Client: The target is the BRCT domain of the Pescadillo homolog from Leishmania major. Its site is largely helical, with adjoining loops, and the binder is an antibody Fv.

Target: KVRELFRGLTFFISREVPAKHFALVINACGGRVATDYVPSNITHVVVDRPALPPGMKKHDQLEYVQPQYIFDCLNARLVLPVTGYRI

Starting design: VH: QVQLVQSGAEVKKPGASVKVSCKASGYDIEEEQLNWMRQAPGQGLEWMGWIIQAFDLITYADKFQGRVTFTLDTSISTAYMELSRLRSDDTAVYYCARSDDDDDEYQEIIKIWGQGTLVTVSS VL: DVVMTQSPLSLPVTLGQPASISCRSSQSLLHTDGKNYLHWYLQKPGQSPQLLIYLASNRFSGVPDRFSGSGSGTDFTLKISRVEAEDVGVYYCMQSLHYPLTFGQGTKLEIK

Here is the predicted structure of the unmutated complex.
């Protein structure tokens, strides 16, 4: 059931990522998009750069992934391992 | 200005199918979530499902699974809802509705509704 | 399915007086993101529904400030501080956290 693909997952989309279509897909698949970077409230951070943005402190409990992760999961109909998508 | 204009009223017999159209102006219909609802006479609203054509994402409410089909013809900016094997309790006004993508909350909030299409199913 | 229960179902109000409509859900509408996925719509006579309040308390663009929404979890309220003739119609709450999306039964507001 693709509408439940991201159930329980909350994504924060870094400001350099063009968020419209990613947010639409995340929501359509049962995920949530956070408006603020609050590590206790999110599970994944979407970053389109080789390093974290200035002022963004890394937290070990969060997955920091490239934007392509979201569409590859959708195309596969499966939450993929993050290993190949980590920044 | 965004508008959704639906096809005119229809009268159908039990067992037939109906296809309601929903024409969008002012935006690209295939990249938005388009919802379908219905409202039986004198009663409340019932959600039927949604479609996002650009990503091949479709959700039908379980009650309608197997009887309803959502499609789009992007060349004329028109969405369709087809309901088959009609029964008298399918008599309702059918609505298309979409969310506005200007929302800073990144939430799919149903904002713009078509004018409704009355479908009457009677012998 | 999440059941949305509105009270009252019929609400006669004198012009200029306040009105209050309750909506209770059978499951919490508060998501871990801190937002309540509860929305209010008005269906004026002969018209399609129109959005008034989204995410429990945010007024949609163009909605007069006499409309306000409040509540969290399972209990929500729509208030109209001073009812005007144009407010006549049926008010619906709707939840968007759980599939299928579900509406309350409606509250018919009339001028007495």
């Amino acid at each position: 059931k693709v509408r439940e693909l991201f159930r329980g997952l909350t994504f924060f989309i870094s400001r350099e990522v063009p968020a419209k279509h990613f947010a639409l897909v995340i929501n359509a698949c049962g995920g949530r998009v956070a408006t603020d970077y609050v590590p206790s409230n999110i599970t994944h951070v979407v970053v389109d750069r080789p390093a974290l943005p200035p002022g963004m402190k890394k937290h070990d409990q969060l997955e920091y992934v490239q934007p392509q992760y979201i569409f590859d999961c959708l195309n596969a109909r499966l939450v993929l391992p993050v290993t190949g998508y980590r920044i | 200005q965004v508008q959704l204009v639906q096809s005119g009223a229809e009268v159908k017999k039990p067992g037939a199918s109906v296809k309601v159209s929903c024409k969008a102006s002012g935006y690209d219909i295939e990249e938005e979530q388009l919802n379908w609802m219905r409202q039986a006479p004198g009663q409340g609203l019932e959600w039927m499902g949604w479609i996002i054509q650009a990503f091949d994402l479709i959700t039908y409410a379980d009650k309608f699974q197997g009887r309803v089909t959502f499609t789009l013809d992007t060349s004329i900016s028109t969405a369709y809802m087809e309901l088959s094997r009609l029964r008298s309790d399918d008599t309702a006004v059918y609505y298309c509705a979409r969310s506005d993508d200007d929302d800073d909350e990144y939430q799919e909030i149903i904002k713009i509704w078509g004018q409704g299409t009355l479908v009457t199913v009677s012998s | 399915d999440v059941v949305m229960t509105q009270s009252p179902l019929s609400l006669p109000v004198t012009l200029g007086q306040p009105a209050s409509i309750s909506c209770r859900s059978s499951q919490s509408l508060l998501h871990t993101d801190g937002k309540n996925y509860l929305h209010w719509y008005l269906q004026k006579p002969g018209q399609s529904p129109q959005l008034l309040i989204y995410l429990a308390s945010n007024r949609f663009s163009g909605v007069p400030d006499r409309f306000s929404g409040s509540g969290s979890g399972t209990d929500f309220t729509l208030k109209i501080s001073r009812v005007e003739a144009e407010d006549v119609g049926v008010y619906y709450c709707m939840q968007s956290l759980h599939y299928p999306l579900t509406f309350g039964q409606g509250t018919k507001l009339e001028i007495k």

Consultant: Every structure and effect here is predicted, with no binding measurements involved. Numbering is sequential along each chain; H: and L: mark heavy- and light-chain residues, and target residues have no prefix. The reference is the best design so far.

Client: What about H:D101->Y + H:Q107->I? The aspartate lies against K20; the glutamine grazes N27 and V33.

Consultant: Computed binding goes up sharply, making this candidate the reference. H:Y101 meets both K20 and A23, while H:I107 only brushes N27. The ring probably covers more nonpolar surface, though the two substitutions aren't separated here.

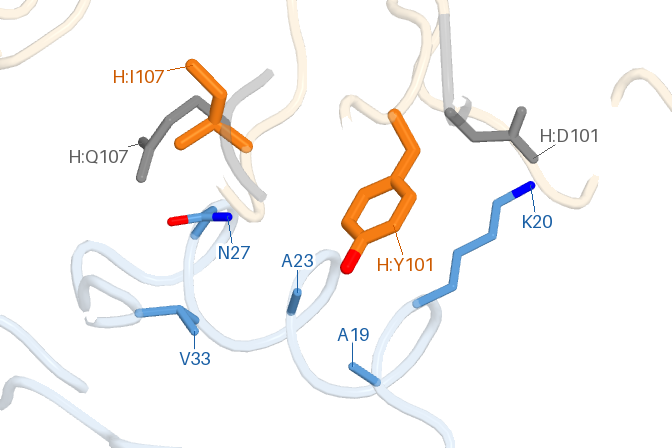
H:D101->Y + H:Q107->I near K20, A23 and N27, with old side chains gray, new ones orange and target residues blue. The close-ups each come from a single predicted structure, whose polar contacts are dashed; some don't hold up in repeat predictions, and the text doesn't count them.

Client: And H:Y106->G + L:Y99->F? The first tyrosine touches A19, V33 and T35, the second R3.

Consultant: The calculation strongly disfavors it. Glycine keeps a backbone hydrogen bond to N27 but loses the side-chain packing, the likely cost, since L:F99 still meets R3.

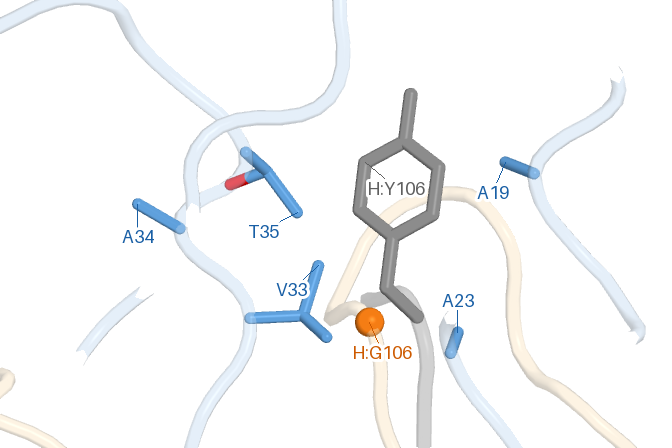
H:Y106->G beside A19, V33 and T35.

Client: H:D56->E + H:D104->Q? These aspartates scarcely reach R77 and T35, respectively.

Consultant: This candidate is predicted to bind more tightly and becomes the reference. Both contacts remain marginal, so they don't explain the gain.

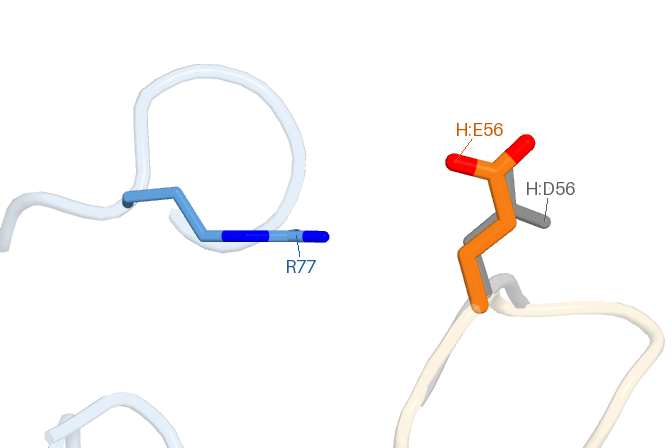
H:D56->E beside R77.

Client: How does H:F55->W + L:Y37->M fare? The phenylalanine nestles among H21, L24, V25, F71 and L74; the tyrosine rests against R32.

Consultant: It is far inferior by the score. Tryptophan keeps the same neighbors, but methionine makes no stable contact. Lost R32 packing or crowding by the larger ring could be responsible.

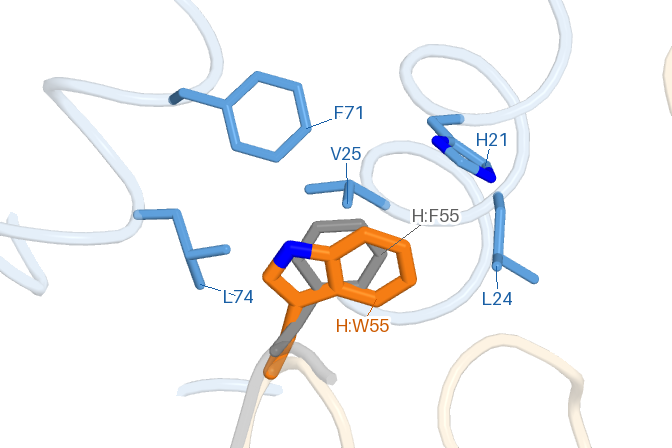
H:F55->W among H21, L24, V25, F71 and L74.

Client: Take H:L57->K + L:L97->I. H:L57 touches V2, C29 and L74, and the L:L97 backbone hydrogen-bonds to R32.

Consultant: Computed binding drops steeply. The antibody can't be placed reliably, so its contacts are unknown; a charge plausibly suits that nonpolar patch poorly.

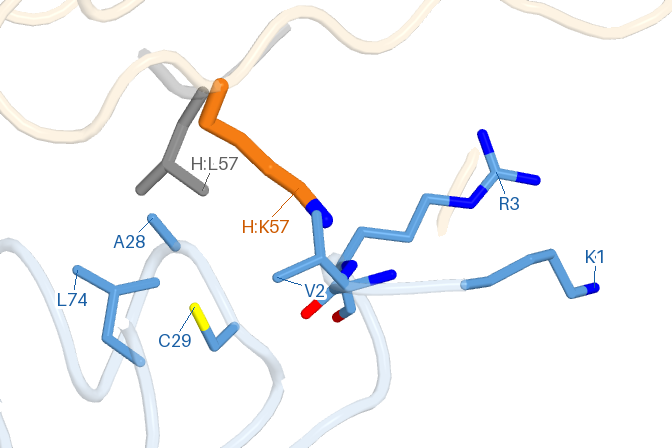
H:L57->K overlaid on the reference pose near V2, C29 and L74.

Client: What of H:E31->W + H:T59->M? The glutamate skims H21 and L24, and the threonine meets R3.

Consultant: The pair is predicted to be deleterious. Tryptophan settles against H21 and methionine against R3, but R3 loses its hydrogen bond with H:Y60 and salt bridge with H:D62, perhaps outweighing the added packing.

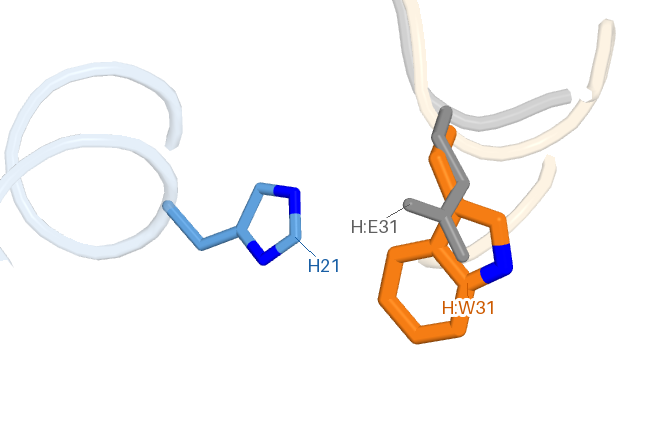
H:E31->W beside H21.

Client: H:L57->I + L:Y37->A? That changes the leucine on V2, C29 and L74, and the tyrosine on R32.

Consultant: It is predicted to bind much more weakly, with no dependable pose. Removing the ring may cost packing, and isoleucine's earlier branching may fit badly; either could dominate.

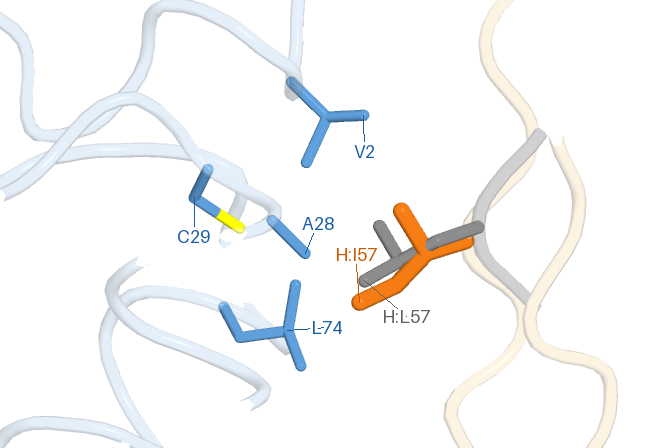
H:L57->I near V2, C29 and L74.

Client: And H:Y101->L + H:E108->L, where tyrosine covers K20 and A23, and glutamate touches L24?

Consultant: The calculation disfavors this candidate. H:L108 contacts L24 and N27, but H:L101 retains only A23, and H:F55 leaves L24. Thinner coverage of the helix may be the cause.

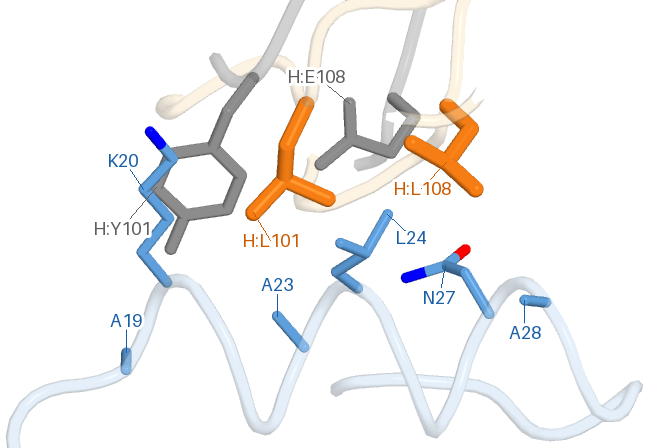
H:Y101->L + H:E108->L near K20, A23, L24 and N27.

Client: Consider H:E31->F + H:Q104->D. The glutamate only grazes H21 and L24, the glutamine T35.

Consultant: Computed binding goes down. Phenylalanine lies against H21 and aspartate stays peripheral, while H:Y60 and H:D62 again lose their bonds to R3. Those losses may matter, as may undoing the earlier substitution at H:104.

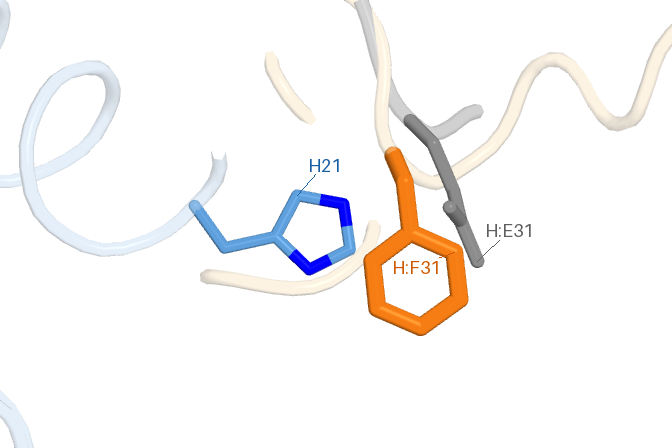
H:E31->F beside H21.

Client: What happens with H:L57->Y + L:H31->Q? The leucine contacts V2, C29 and L74, the histidine R32.

Consultant: It is heavily disfavored by the calculation. Glutamine retains R32. Tyrosine touches V2, R3 and A28 and hydrogen-bonds to the A28 backbone, but gives up C29 and L74, suggesting that leucine fits this patch better.

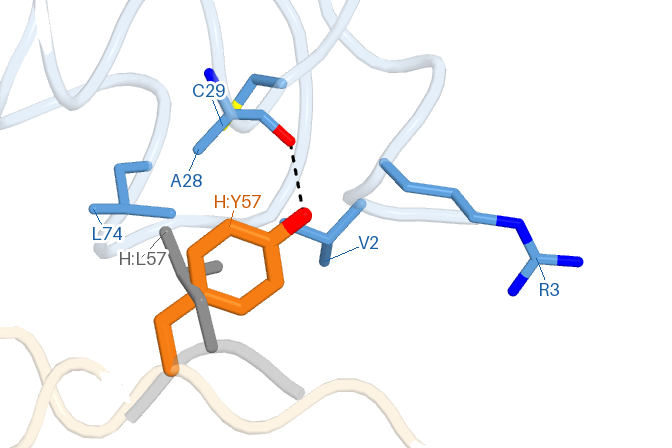
H:L57->Y among V2, R3, A28, C29 and L74.

Client: H:Y101->D + H:I107->R? The ring spans K20 and A23; the isoleucine just reaches N27.

Consultant: This is predicted to be highly deleterious, and no trustworthy pose emerges. Losing the ring is a plausible cause, although arginine may contribute.

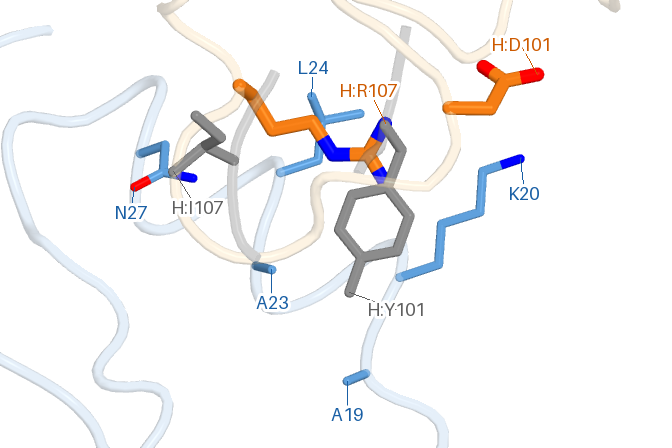
H:Y101->D + H:I107->R near K20, A23 and N27.

Client: How about H:E31->K + H:F55->W? The glutamate brushes H21 and L24, which the phenylalanine contacts along with V25, F71 and L74.

Consultant: By the score, it is inferior. Lysine remains marginal; tryptophan gains a backbone hydrogen bond to R77 but loses L24, possibly because the bulkier ring sits differently.

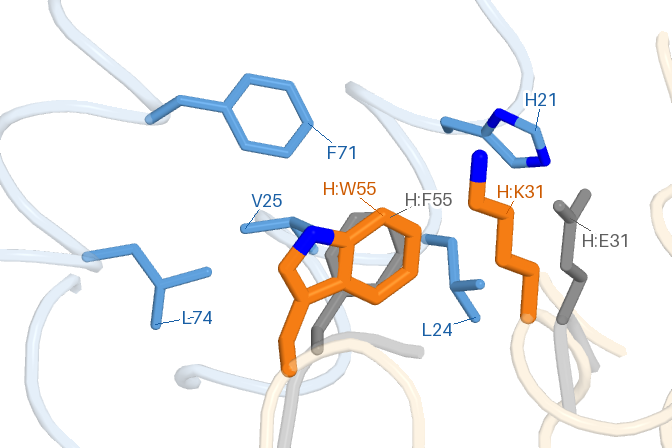
H:E31->K + H:F55->W near H21, L24, V25 and F71.

Client: And L:T32->Y + L:Y99->W? The threonine skims T10 and N41; L:Y99 meets R3 and, in this reference, hydrogen-bonds to the A28 backbone.

Consultant: The candidate is predicted to bind more weakly. L:Y32 merely grazes N41, and tryptophan keeps R3 without the A28 bond. The extra bulk finds no new partners and may be awkward to accommodate.

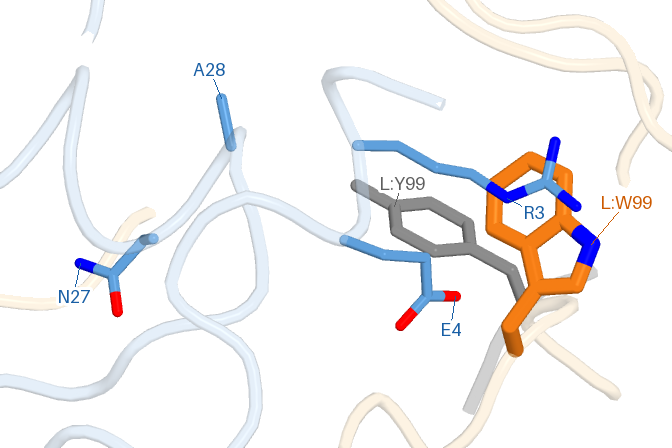
L:Y99->W near R3 and A28.

Client: What about H:I52->L + L:Y99->F? The isoleucine touches L24, and the tyrosine has those same R3 and A28 contacts.

Consultant: The calculation favors it, and it becomes the reference. Packing with L24 and R3 persists, and H:E108 gains a hydrogen bond to N27. The A28 bond disappears, so it seems dispensable. The fit may be better, but neither substitution can take sole credit.

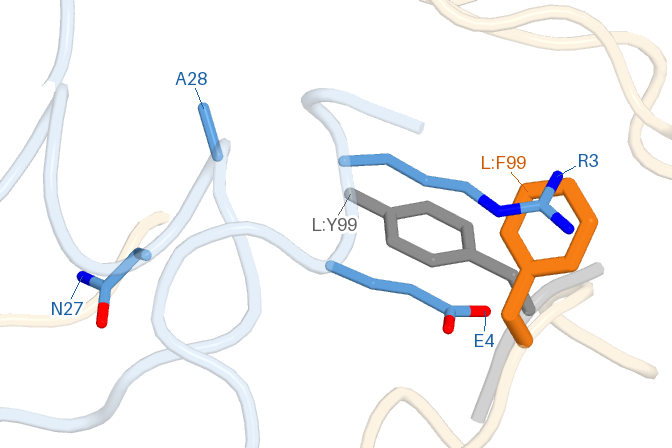
L:Y99->F near R3, N27 and A28.

Client: H:Y101->D + L:F99->Y? The tyrosine rests on K20 and A23, the phenylalanine on R3.

Consultant: Computed binding falls sharply, even though aspartate forms a salt bridge with K20 and L:Y99 keeps R3. Packing also disappears between H:F55 and L24, H:L57 and C29, and H:Y106 and T35. A charge pair apparently can't replace the ring, though the light-chain substitution may share the blame.

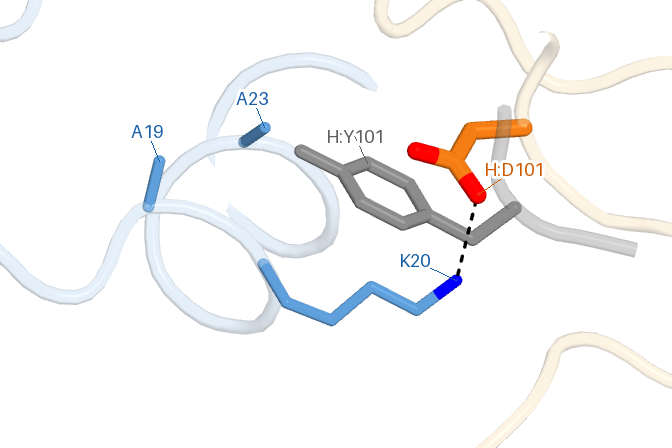
H:Y101->D beside A19, K20 and A23.

Client: Which candidate is best overall?

Consultant: The one carrying H:I52->L + H:D56->E + H:D101->Y + H:D104->Q + H:Q107->I + L:Y99->F. It is predicted to bind far more tightly than the start, with a confidently modelled interface.

Its sequence: VH: QVQLVQSGAEVKKPGASVKVSCKASGYDIEEEQLNWMRQAPGQGLEWMGWILQAFELITYADKFQGRVTFTLDTSISTAYMELSRLRSDDTAVYYCARSDYDDQEYIEIIKIWGQGTLVTVSS VL: DVVMTQSPLSLPVTLGQPASISCRSSQSLLHTDGKNYLHWYLQKPGQSPQLLIYLASNRFSGVPDRFSGSGSGTDFTLKISRVEAEDVGVYYCMQSLHFPLTFGQGTKLEIK

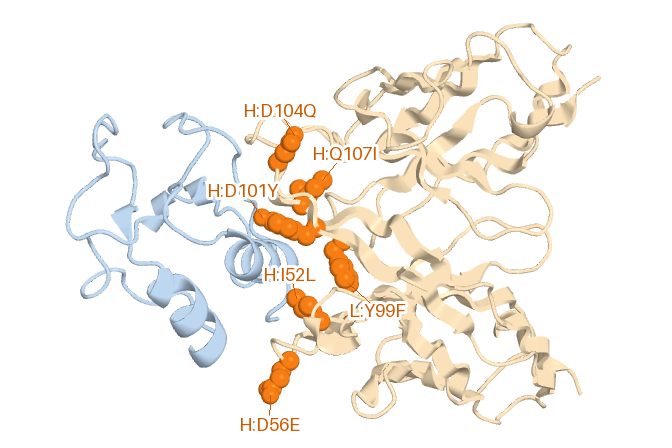
The final complex, with the target pale blue, the binder pale orange and side chains differing from the start as orange spheres.

Client: So what does this target want?

Consultant: The predictions favor closely fitted nonpolar packing: tyrosine at H:101 over K20 and A23, tyrosine at H:106 across A19, V33 and T35, phenylalanine at H:55 among H21, L24, V25 and F71, and leucines at H:52 on L24 and H:57 on V2 and C29. Around these, L:Y37 and L:F99 lay rings against R32 and R3, while acidic H:E32 pairs with K20 and H:D62 with K1 and R3.

They disfavor candidates that strip the rings from H:101, H:106 or L:37, replace H:L57, enlarge H:55 or L:99 to tryptophan, or put an aromatic residue or lysine at H:31. Because the substitutions come in pairs, each single-position preference remains an inference.